Engineer: What surface does this minibinder cover on its target, aldose 1-epimerase from Dyadobacter?

Analyst: Its two helices lie across loops and strands where hydrophobic patches sit among charged side chains. Every structure and binding outcome here is computed, not measured.

Engineer: The target sequence is: MKNSNMAFEILRQQFGDLTEYVIQQPSTGNRFVVVPELGGIVRQLSLRKGVTLFSLLKTPPTPQSLKDDTQSASELLFPFASRIPDGKYKFLGKEYQLAKNETGNKNAIHGLVRKNQFQLTEQSISSEGAAIKLSYHLDQPEGYPFNVQFSVLYSLSTEGTFSLTYEAMNAGAQPCPVMFGWHPYFELGNEDADAWKINIPSDTIVDFDDNQIPTGTSAYPFQGSTPLFRKVLDNCFVVKSNQQIATTELRSDNQDVTLHIEQETGEGKFNFLVVYTPPARDCVAIEALTGNVDSFNNSQGLNILGPGQAITGTIRVQLR

The starting binder is: MELDLVEFDESIRKLMRILNRLYLKLVAQGDDDSDDADRIEELMERLIKLYRKAKKHGNAFLPF

Co-folded model of the target and the binder:
């Protein structure tokens, strides 16, 4: 076997009392770190451009602060993302009640896999890259009496592309509703968001009521690469889905770097996007979603899996 | 007096959403040169600055 500069490695290590896995390519410094026991999250992603290695994910920096996180940093959101009012939904003529877990509000939020122990079920190293697969079985959790095999494949290529591919398979005897989201906060070096430009692949925002539940849509008035200076975003977008891929770009002209975040679009794929600029102005959440907020009730972007059916979707991150 | 920082964060986020909704409507109507759009943008920027100051100092009361 040829030991080249392109070689990858997968390391198991401790982060305090948490076990984590590092997937890295030493020749470039490209790497990511996953924490199976905290909802299978990626807590670190570093990609090289030129002589600079960029740390791209903002997450709580210590084991305890990561355990205590209430901002969903890098979380996998399944079988729904964002809010369901009162935790109540109707599906195929039956009513269901989820736990209302949003502090200060009457919503269920961000699914049922957060903070749970995922299992490492596959890992691979090849001439093209390295990958690690984390799996979690939903066995009729409260308010969601369905059986779903859920997994995420995280990979890093020799070309410096990080990929997240989720899969959900209905292991039960009845149809089930599913929706998926990923909740990364991105940063570009030590700059504030005021120094960045964003290109959002949409001209349409979702309107919300006072409880952040959809009521319609309206036009998004900006096009192309738009400065974040003095811009506040906290919006769900309907992604332009006339292509198979939509790309969000986050650009720093000062550092001559562009973060490309690609999401598959089309039937059953990531046709929604949340962009949130926290008031600390040190990161931007850029969240690909397969369905609208409250899709279990409004059916917008909702996937329904028959017994034995599976669905997948891919998000890709790279620097240019 | 100590502030509940979680309640403070949520209150600021709600206020910013209201201002952002109004701002986006004004820009979409072609009023991006209007005094109203400029004033809302300035309010959002000032709130961001005060938020960042409060988070650095923890217990500081923000005058308005």
């Amino acid at each position: 076997m040829k030991n080249s500069n392109m070689a990858f490695e997968i390391l198991r290590q401790q982060f305090g009392d948490l076990t984590e896995y590092v997937i890295q390519q030493p020749s470039t410094g490209n790497r990511f770190v996953v924490v199976p026991e905290l909802g299978g999250i990626v807590r670190q992603l570093s990609l090289r451009k030129g002589v600079t290695l960029f740390s791209l994910l903002k997450t709580p920096p210590t084991p305890q602060s990561l355990k205590d996180d209430t901002q969903s940093a890098s979380e996998l959101l399944f079988p729904f993302a964002s809010r369901i009012p009162d935790g109540k939904y109707k599906f195929l003529g039956k009513e269901y009640q989820l736990a209302k877990n949003e502090t200060g509000n009457k919503n269920a939020i961000h699914g049922l896999v957060r903070k749970n122990q995922f299992q490492l079920t596959e890992q691979s190293i090849s001439s093209e890259g390295a990958a690690i697969k984390l799996s979690y079985h939903l066995d009729q959790p409260e308010g969601y009496p369905f059986n779903v095999q859920f997994s995420v494949l995280y990979s890093l290529s020799t070309e410096g592309t990080f990929s997240l591919t989720y899969e959900a398979m209905n292991a039960g005897a009845q149809p089930c509703p599913v929706m998926f989201g990923w909740h990364p906060y991105f940063e570009l070096g030590n700059e504030d968001a005021d120094a960045w430009k964003i290109n959002i692949p949409s001209d349409t925002i979702v309107d919300f009521d006072d409880n952040q539940i959809p009521t319609g849509t309206s036009a998004y008035p900006f096009q192309g690469s738009t400065p974040l200076f003095r811009k506040v975003l906290d919006n769900c977008f309907v992604v332009k889905s006339n292509q198979q891929i939509a790309t969000t770009e986050l650009r720093s002209d000062n550092q001559d770097v562009t973060l490309h975040i690609e999401q598959e679009t089309g039937e059953g794929k990531f046709n929604f996007l949340v962009v949130y600029t926290p008031p600390a102005r040190d990161c931007v959440a850029i969240e690909a979603l397969t369905g609208n907020v409250d899709s279990f009730n409004n059916s917008q972007g909702l996937n329904i899996l028959g017994p034995g059916q599976a669905i997948t979707g891919t998000i890709r991150v790279q620097l240019r | 007096m100590e502030l509940d920082l979680v309640e403070f964060d949520e209150s600021i986020r709600k206020l910013m959403r209201i201002l952002n909704r109004l701002y986006l409507k004004l820009v979409a109507q072609g009023d991006d040169d209007s005094d109203d759009a400029d004033r809302i943008e300035e309010l959002m920027e000032r709130l961001i600055k005060l938020y960042r100051k409060a988070k650095k100092h923890g217990n500081a009361f923000l005058p308005f």

The opening step swaps binder A28→L and R52→K. In the first helix, A28 grazes target P221. In the second, R52 pairs with target D192 and hydrogen-bonds to the A280 backbone. Say whether this raises predicted binding.

Analyst: It does, and this becomes the parent sequence. L28 rests against target A219 and P221, while K52 keeps the salt bridge and lies along A280 and R281. Extra hydrophobic coverage may help, though neither swap is isolated.

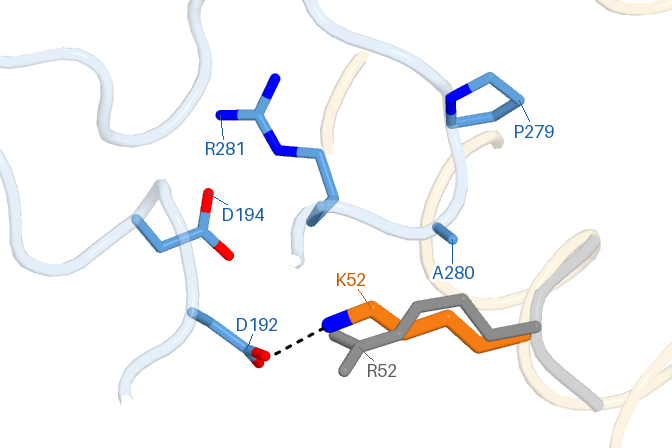
R52→K with target D192, A280 and R281; close-ups show old side chains gray, new ones orange and target residues blue. Each close-up shows one of several predicted models, with close polar atoms joined by dashes; the description keeps to bonds found in a majority of the models.

Engineer: N20 hydrogen-bonds to target N235, Y23 contacts F222 and K231, and L28 covers A219 and P221. After N20→G, Y23→N and L28→Q, does the binder bind more or less avidly?

Analyst: Apparently neither; predicted binding is about level, so the parent sequence stays. G20 and N23 hardly reach the target, but Q28 hydrogen-bonds to target S218 and the A219 backbone. New polar contacts may offset the losses.

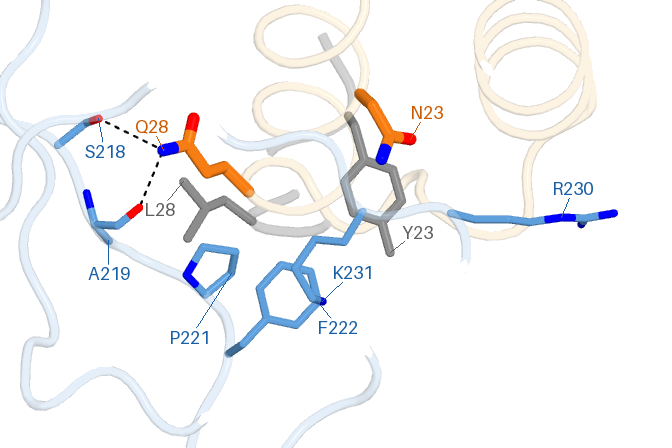
L28→Q and Y23→N with target S218, A219, F222 and K231.

Engineer: Weaker or stronger: R17→M, L28→I, M44→E and Y51→Q? R17 pairs with target D234, L28 covers A219 and P221, M44 meets V232, and Y51 rests on P279 and A280.

Analyst: Far weaker, by prediction, with no reliable placement of the binder. Removing a salt bridge while making two hydrophobic contacts polar could explain it, but the blame can't be divided.

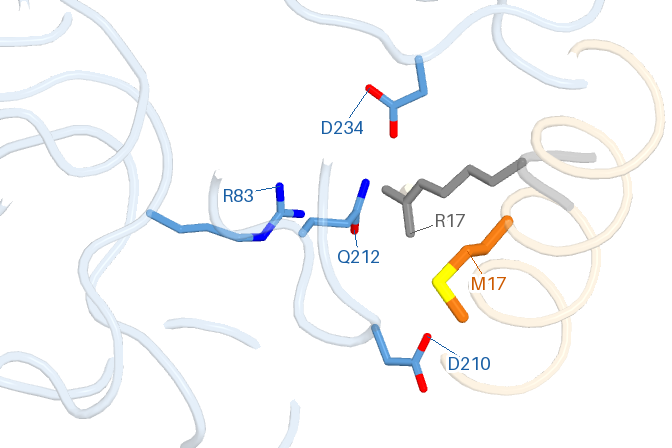
R17→M with target R83, Q212 and D234.

Engineer: Label I12→A, N20→D and I48→V as gain, loss or neutral. I12 touches target P279, N20 bonds to N235, and I48 leans on R281.

Analyst: A large predicted loss. A12 loses steady contact, D20 only skims target V232 and N235, and V48 still reaches R281. Binder Y23 also leaves F222 and K231. Smaller side chains and an acid near target D234 may both cost something.

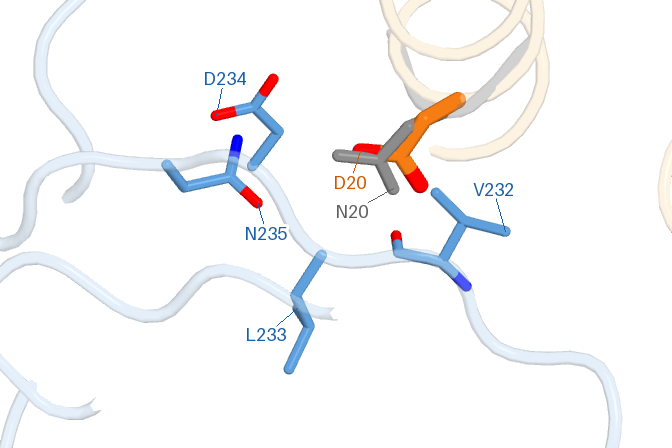
N20→D with target V232, D234 and N235.

Engineer: M44 contacts target V232, and K52 pairs with D192. I'm worried M44→L and K52→Y might wreck binding. Should I be?

Analyst: Yes, binding is predicted to worsen sharply. L44 still meets target V232, and Y52 hydrogen-bonds to the A280 backbone, but neutral tyrosine cannot form the D192 salt bridge. That is the likelier cause.

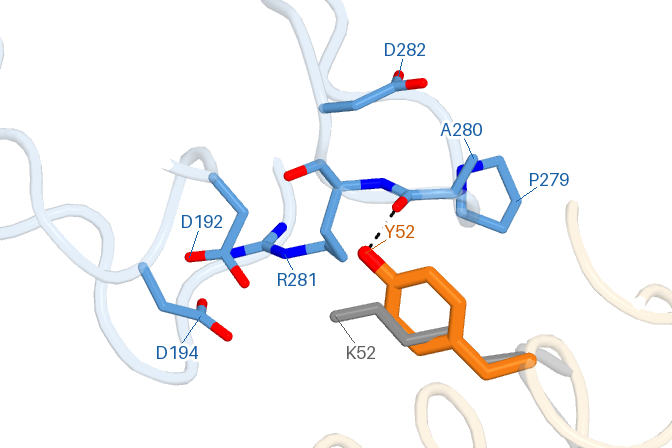
K52→Y with target D192, A280 and R281.

Engineer: Would M16→Y, V27→T, E42→P and I48→F be preferred over the parent sequence? M16 touches target V232 and P279, V27 meets P221 and F222, E42 brushes R230, and I48 contacts R281.

Analyst: No, the parent sequence is predicted to bind far better, and the variant finds no dependable position. Proline may disrupt the second helix, and the added rings may crowd the interface.

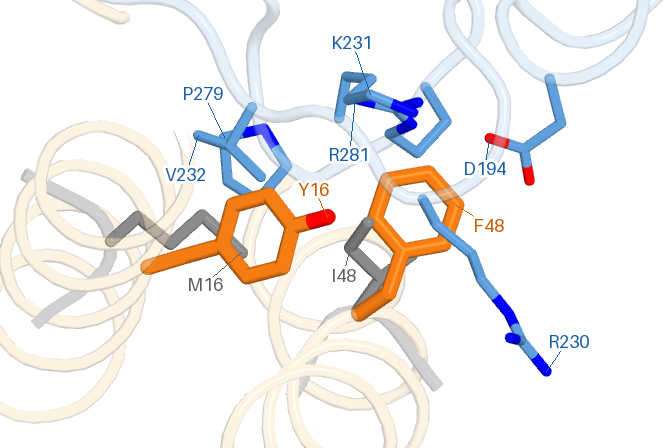
I48→F and M16→Y, laid onto the parent sequence's pose, with target V232, P279 and R281.

Engineer: R17 contacts target Q212 and pairs with D234, while K52 pairs with D192. Say whether R17→A with K52→R raises binding.

Analyst: It doesn't; it lowers predicted binding greatly. A17 makes no lasting contact, whereas R52, the starting residue, keeps the bridge to target D192. That points toward losing R17, without isolating it.

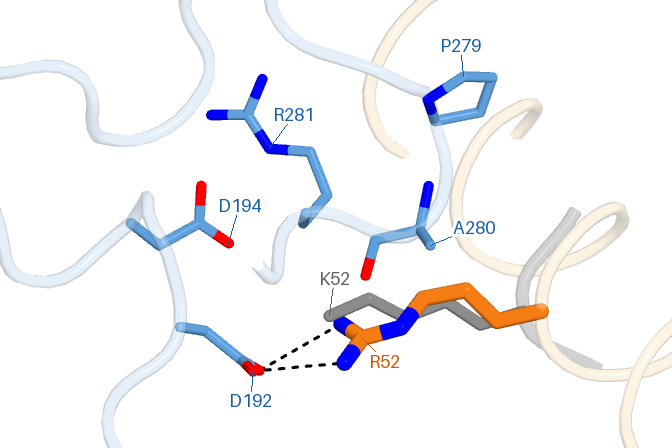
K52→R with target D192, A280 and R281.

Engineer: M16 lies against target V232 and P279, and L28 against A219 and P221. After M16→L and L28→E, is binding more or less avid?

Analyst: It looks unchanged in the prediction, and the parent sequence stands. L16 keeps both contacts, while E28 only grazes target A219. Position 28 seems tolerant of polar side chains.

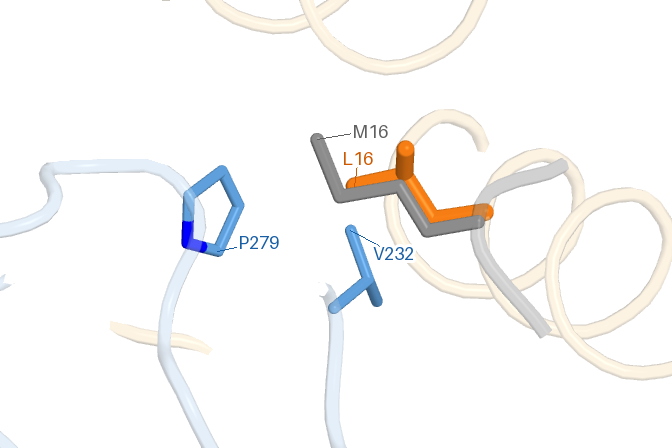
M16→L with target V232 and P279.

Engineer: Weaker or stronger: N20→L with R21→Y? N20 bonds to target N235, and R21 just reaches F208.

Analyst: Weaker, as modelled. L20 lies against target V232, L233 and D234, and Y21 has no steady partner. Binder Y23 slips off K231, and binder E41 off R230. Leucine's branched shape might disturb its neighbors' fit, but the contacts don't settle the cause.

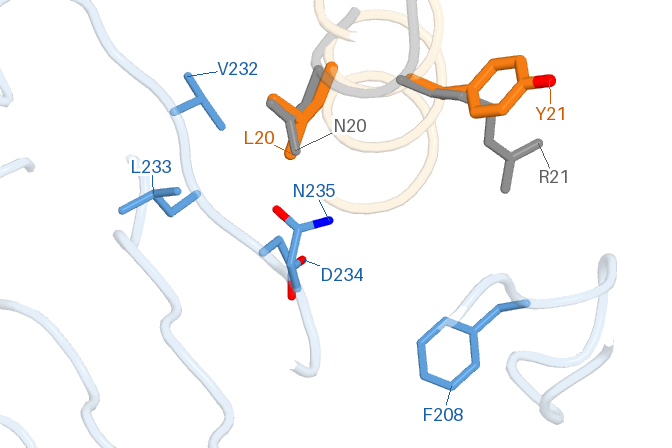
N20→L and R21→Y with target F208, V232, L233 and D234.

Engineer: Label R17→M with E42→D as gain, loss or neutral. R17 pairs with target D234, close to the like-charged R83, and E42 brushes R230.

Analyst: A predicted loss. M17 still touches target Q212 and D234 but has no charge to pair, and D42 remains marginal. The salt bridge probably outweighs any repulsion from R83.

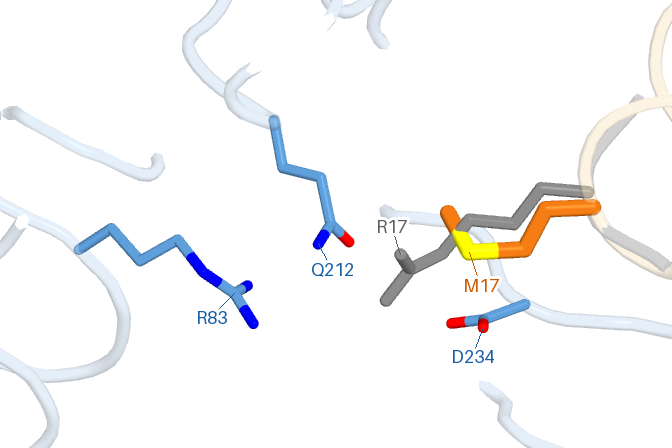
R17→M with target R83, Q212 and D234.

Engineer: V6 skims target T103, L24 sits against Y220, P221 and F222, and M44 meets V232. Should I worry about V6→Q, L24→F and M44→I?

Analyst: No, they are predicted to enhance binding, and this becomes the parent sequence. F24 keeps leucine's partners and adds target I205 and L233, I44 adds R230, and Q6 stays peripheral. The larger ring plausibly fills that hydrophobic patch better, though the credit may be shared.

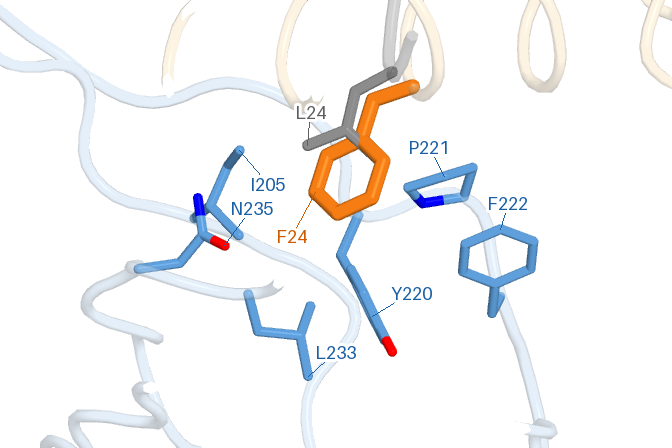
L24→F with target I205, Y220, P221, F222 and L233.

Engineer: R13 pairs with target D234 and rests on Y276, Y23 contacts F222 and K231, and L28 covers A219 and P221. Would R13→K, Y23→F and L28→M be preferred?

Analyst: No, the parent sequence is expected to bind better. F23 and M28 keep the same partners, but K13 loses target D234 and scarcely reaches Y276. Arginine's longer reach and broad charged tip seem to matter here.

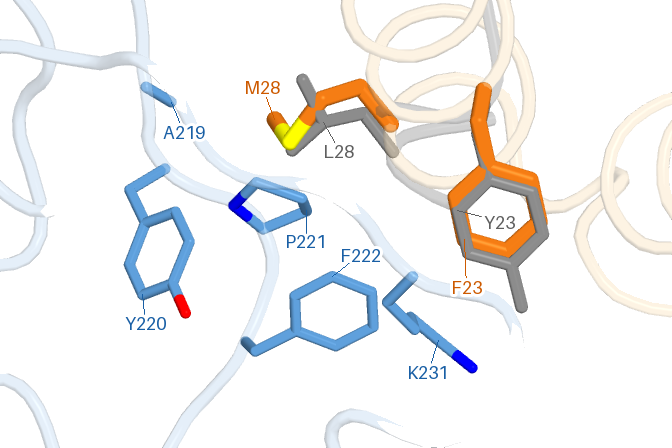
L28→M and Y23→F with target A219, P221, F222 and K231.

Engineer: M16 touches target V232, F24 fills the patch around I205 and F222, V27 meets P221 and F222, and E45 pairs with R230. Say whether M16→E, F24→Y, V27→I and E45→H raise binding.

Analyst: They don't; predicted binding falls. Most contacts persist, though Y24 misses target L233 and H45 loses the salt bridge, while binder E42 picks up R230. An acid against V232, or a hydroxyl in the hydrophobic patch, may be costly to bury.

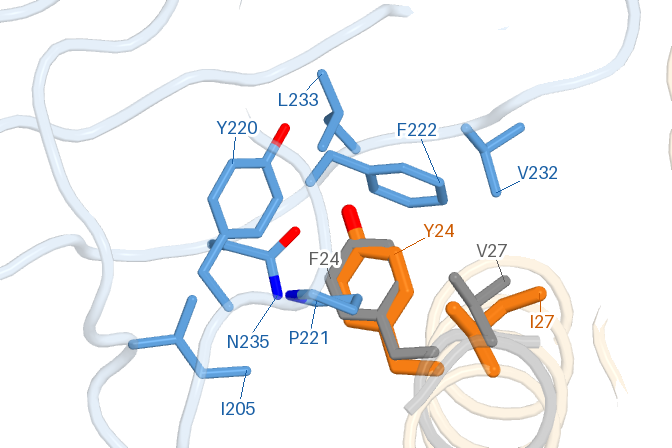
F24→Y and V27→I with target I205, P221, F222 and L233.

Engineer: M16 contacts target V232, N20 bonds to N235, R21 has no steady partner, and E45 pairs with R230. After M16→L, N20→M, R21→K and E45→A, is binding more or less avid?

Analyst: More avid, the prediction suggests, so these swaps are kept. M20 nestles against target F222, K231 and V232, L16 holds V232, and K21 stays free. A45 still touches R230, while binder E42 and E41 pair with R230 and K231. Flexible methionine may fit where leucine didn't, but no swap is isolated.

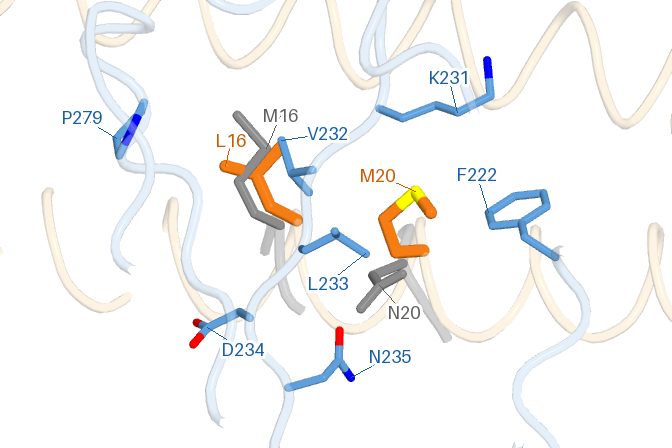
N20→M and M16→L with target F222, K231, V232 and N235.

Engineer: Which design is best overall?

Analyst: That last one, with a confidently modelled interface and far better predicted binding than the start: MELDLQEFDESIRKLLRILMKLYFKLVLQGDDDSDDADRIEELIARLIKLYKKAKKHGNAFLPF

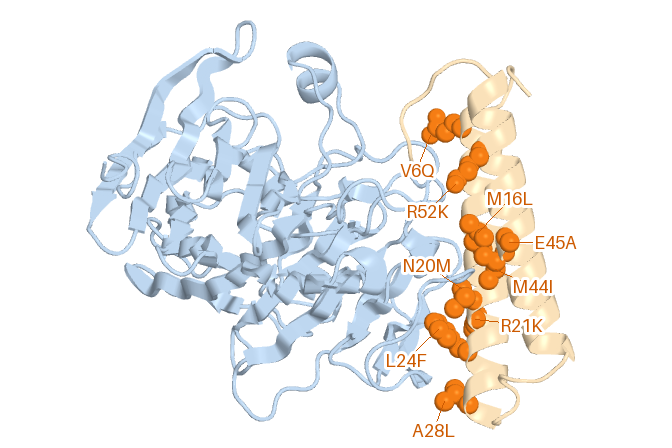
The whole final complex, with the target pale blue, the binder pale orange and side chains that differ from the start as orange spheres.

Engineer: So what does this target want from a binder?

Analyst: The predictions favor a hydrophobic face flanked by salt bridges. Binder F24, M20, Y23 and V27 cover the target patch around F222, L16 meets V232, and I48 and Y51 lie on the P279 to R281 loop. Arginines at binder positions 13 and 17 pair with target D234, K52 with D192, and acids at 41 and 42 with K231 and R230. Position 28 is more forgiving.

They disfavor removing those positive charges, even trading arginine for lysine at 13. Acids at 16, 20 or 44 and proline in the second helix also look risky, though each appears only alongside other swaps.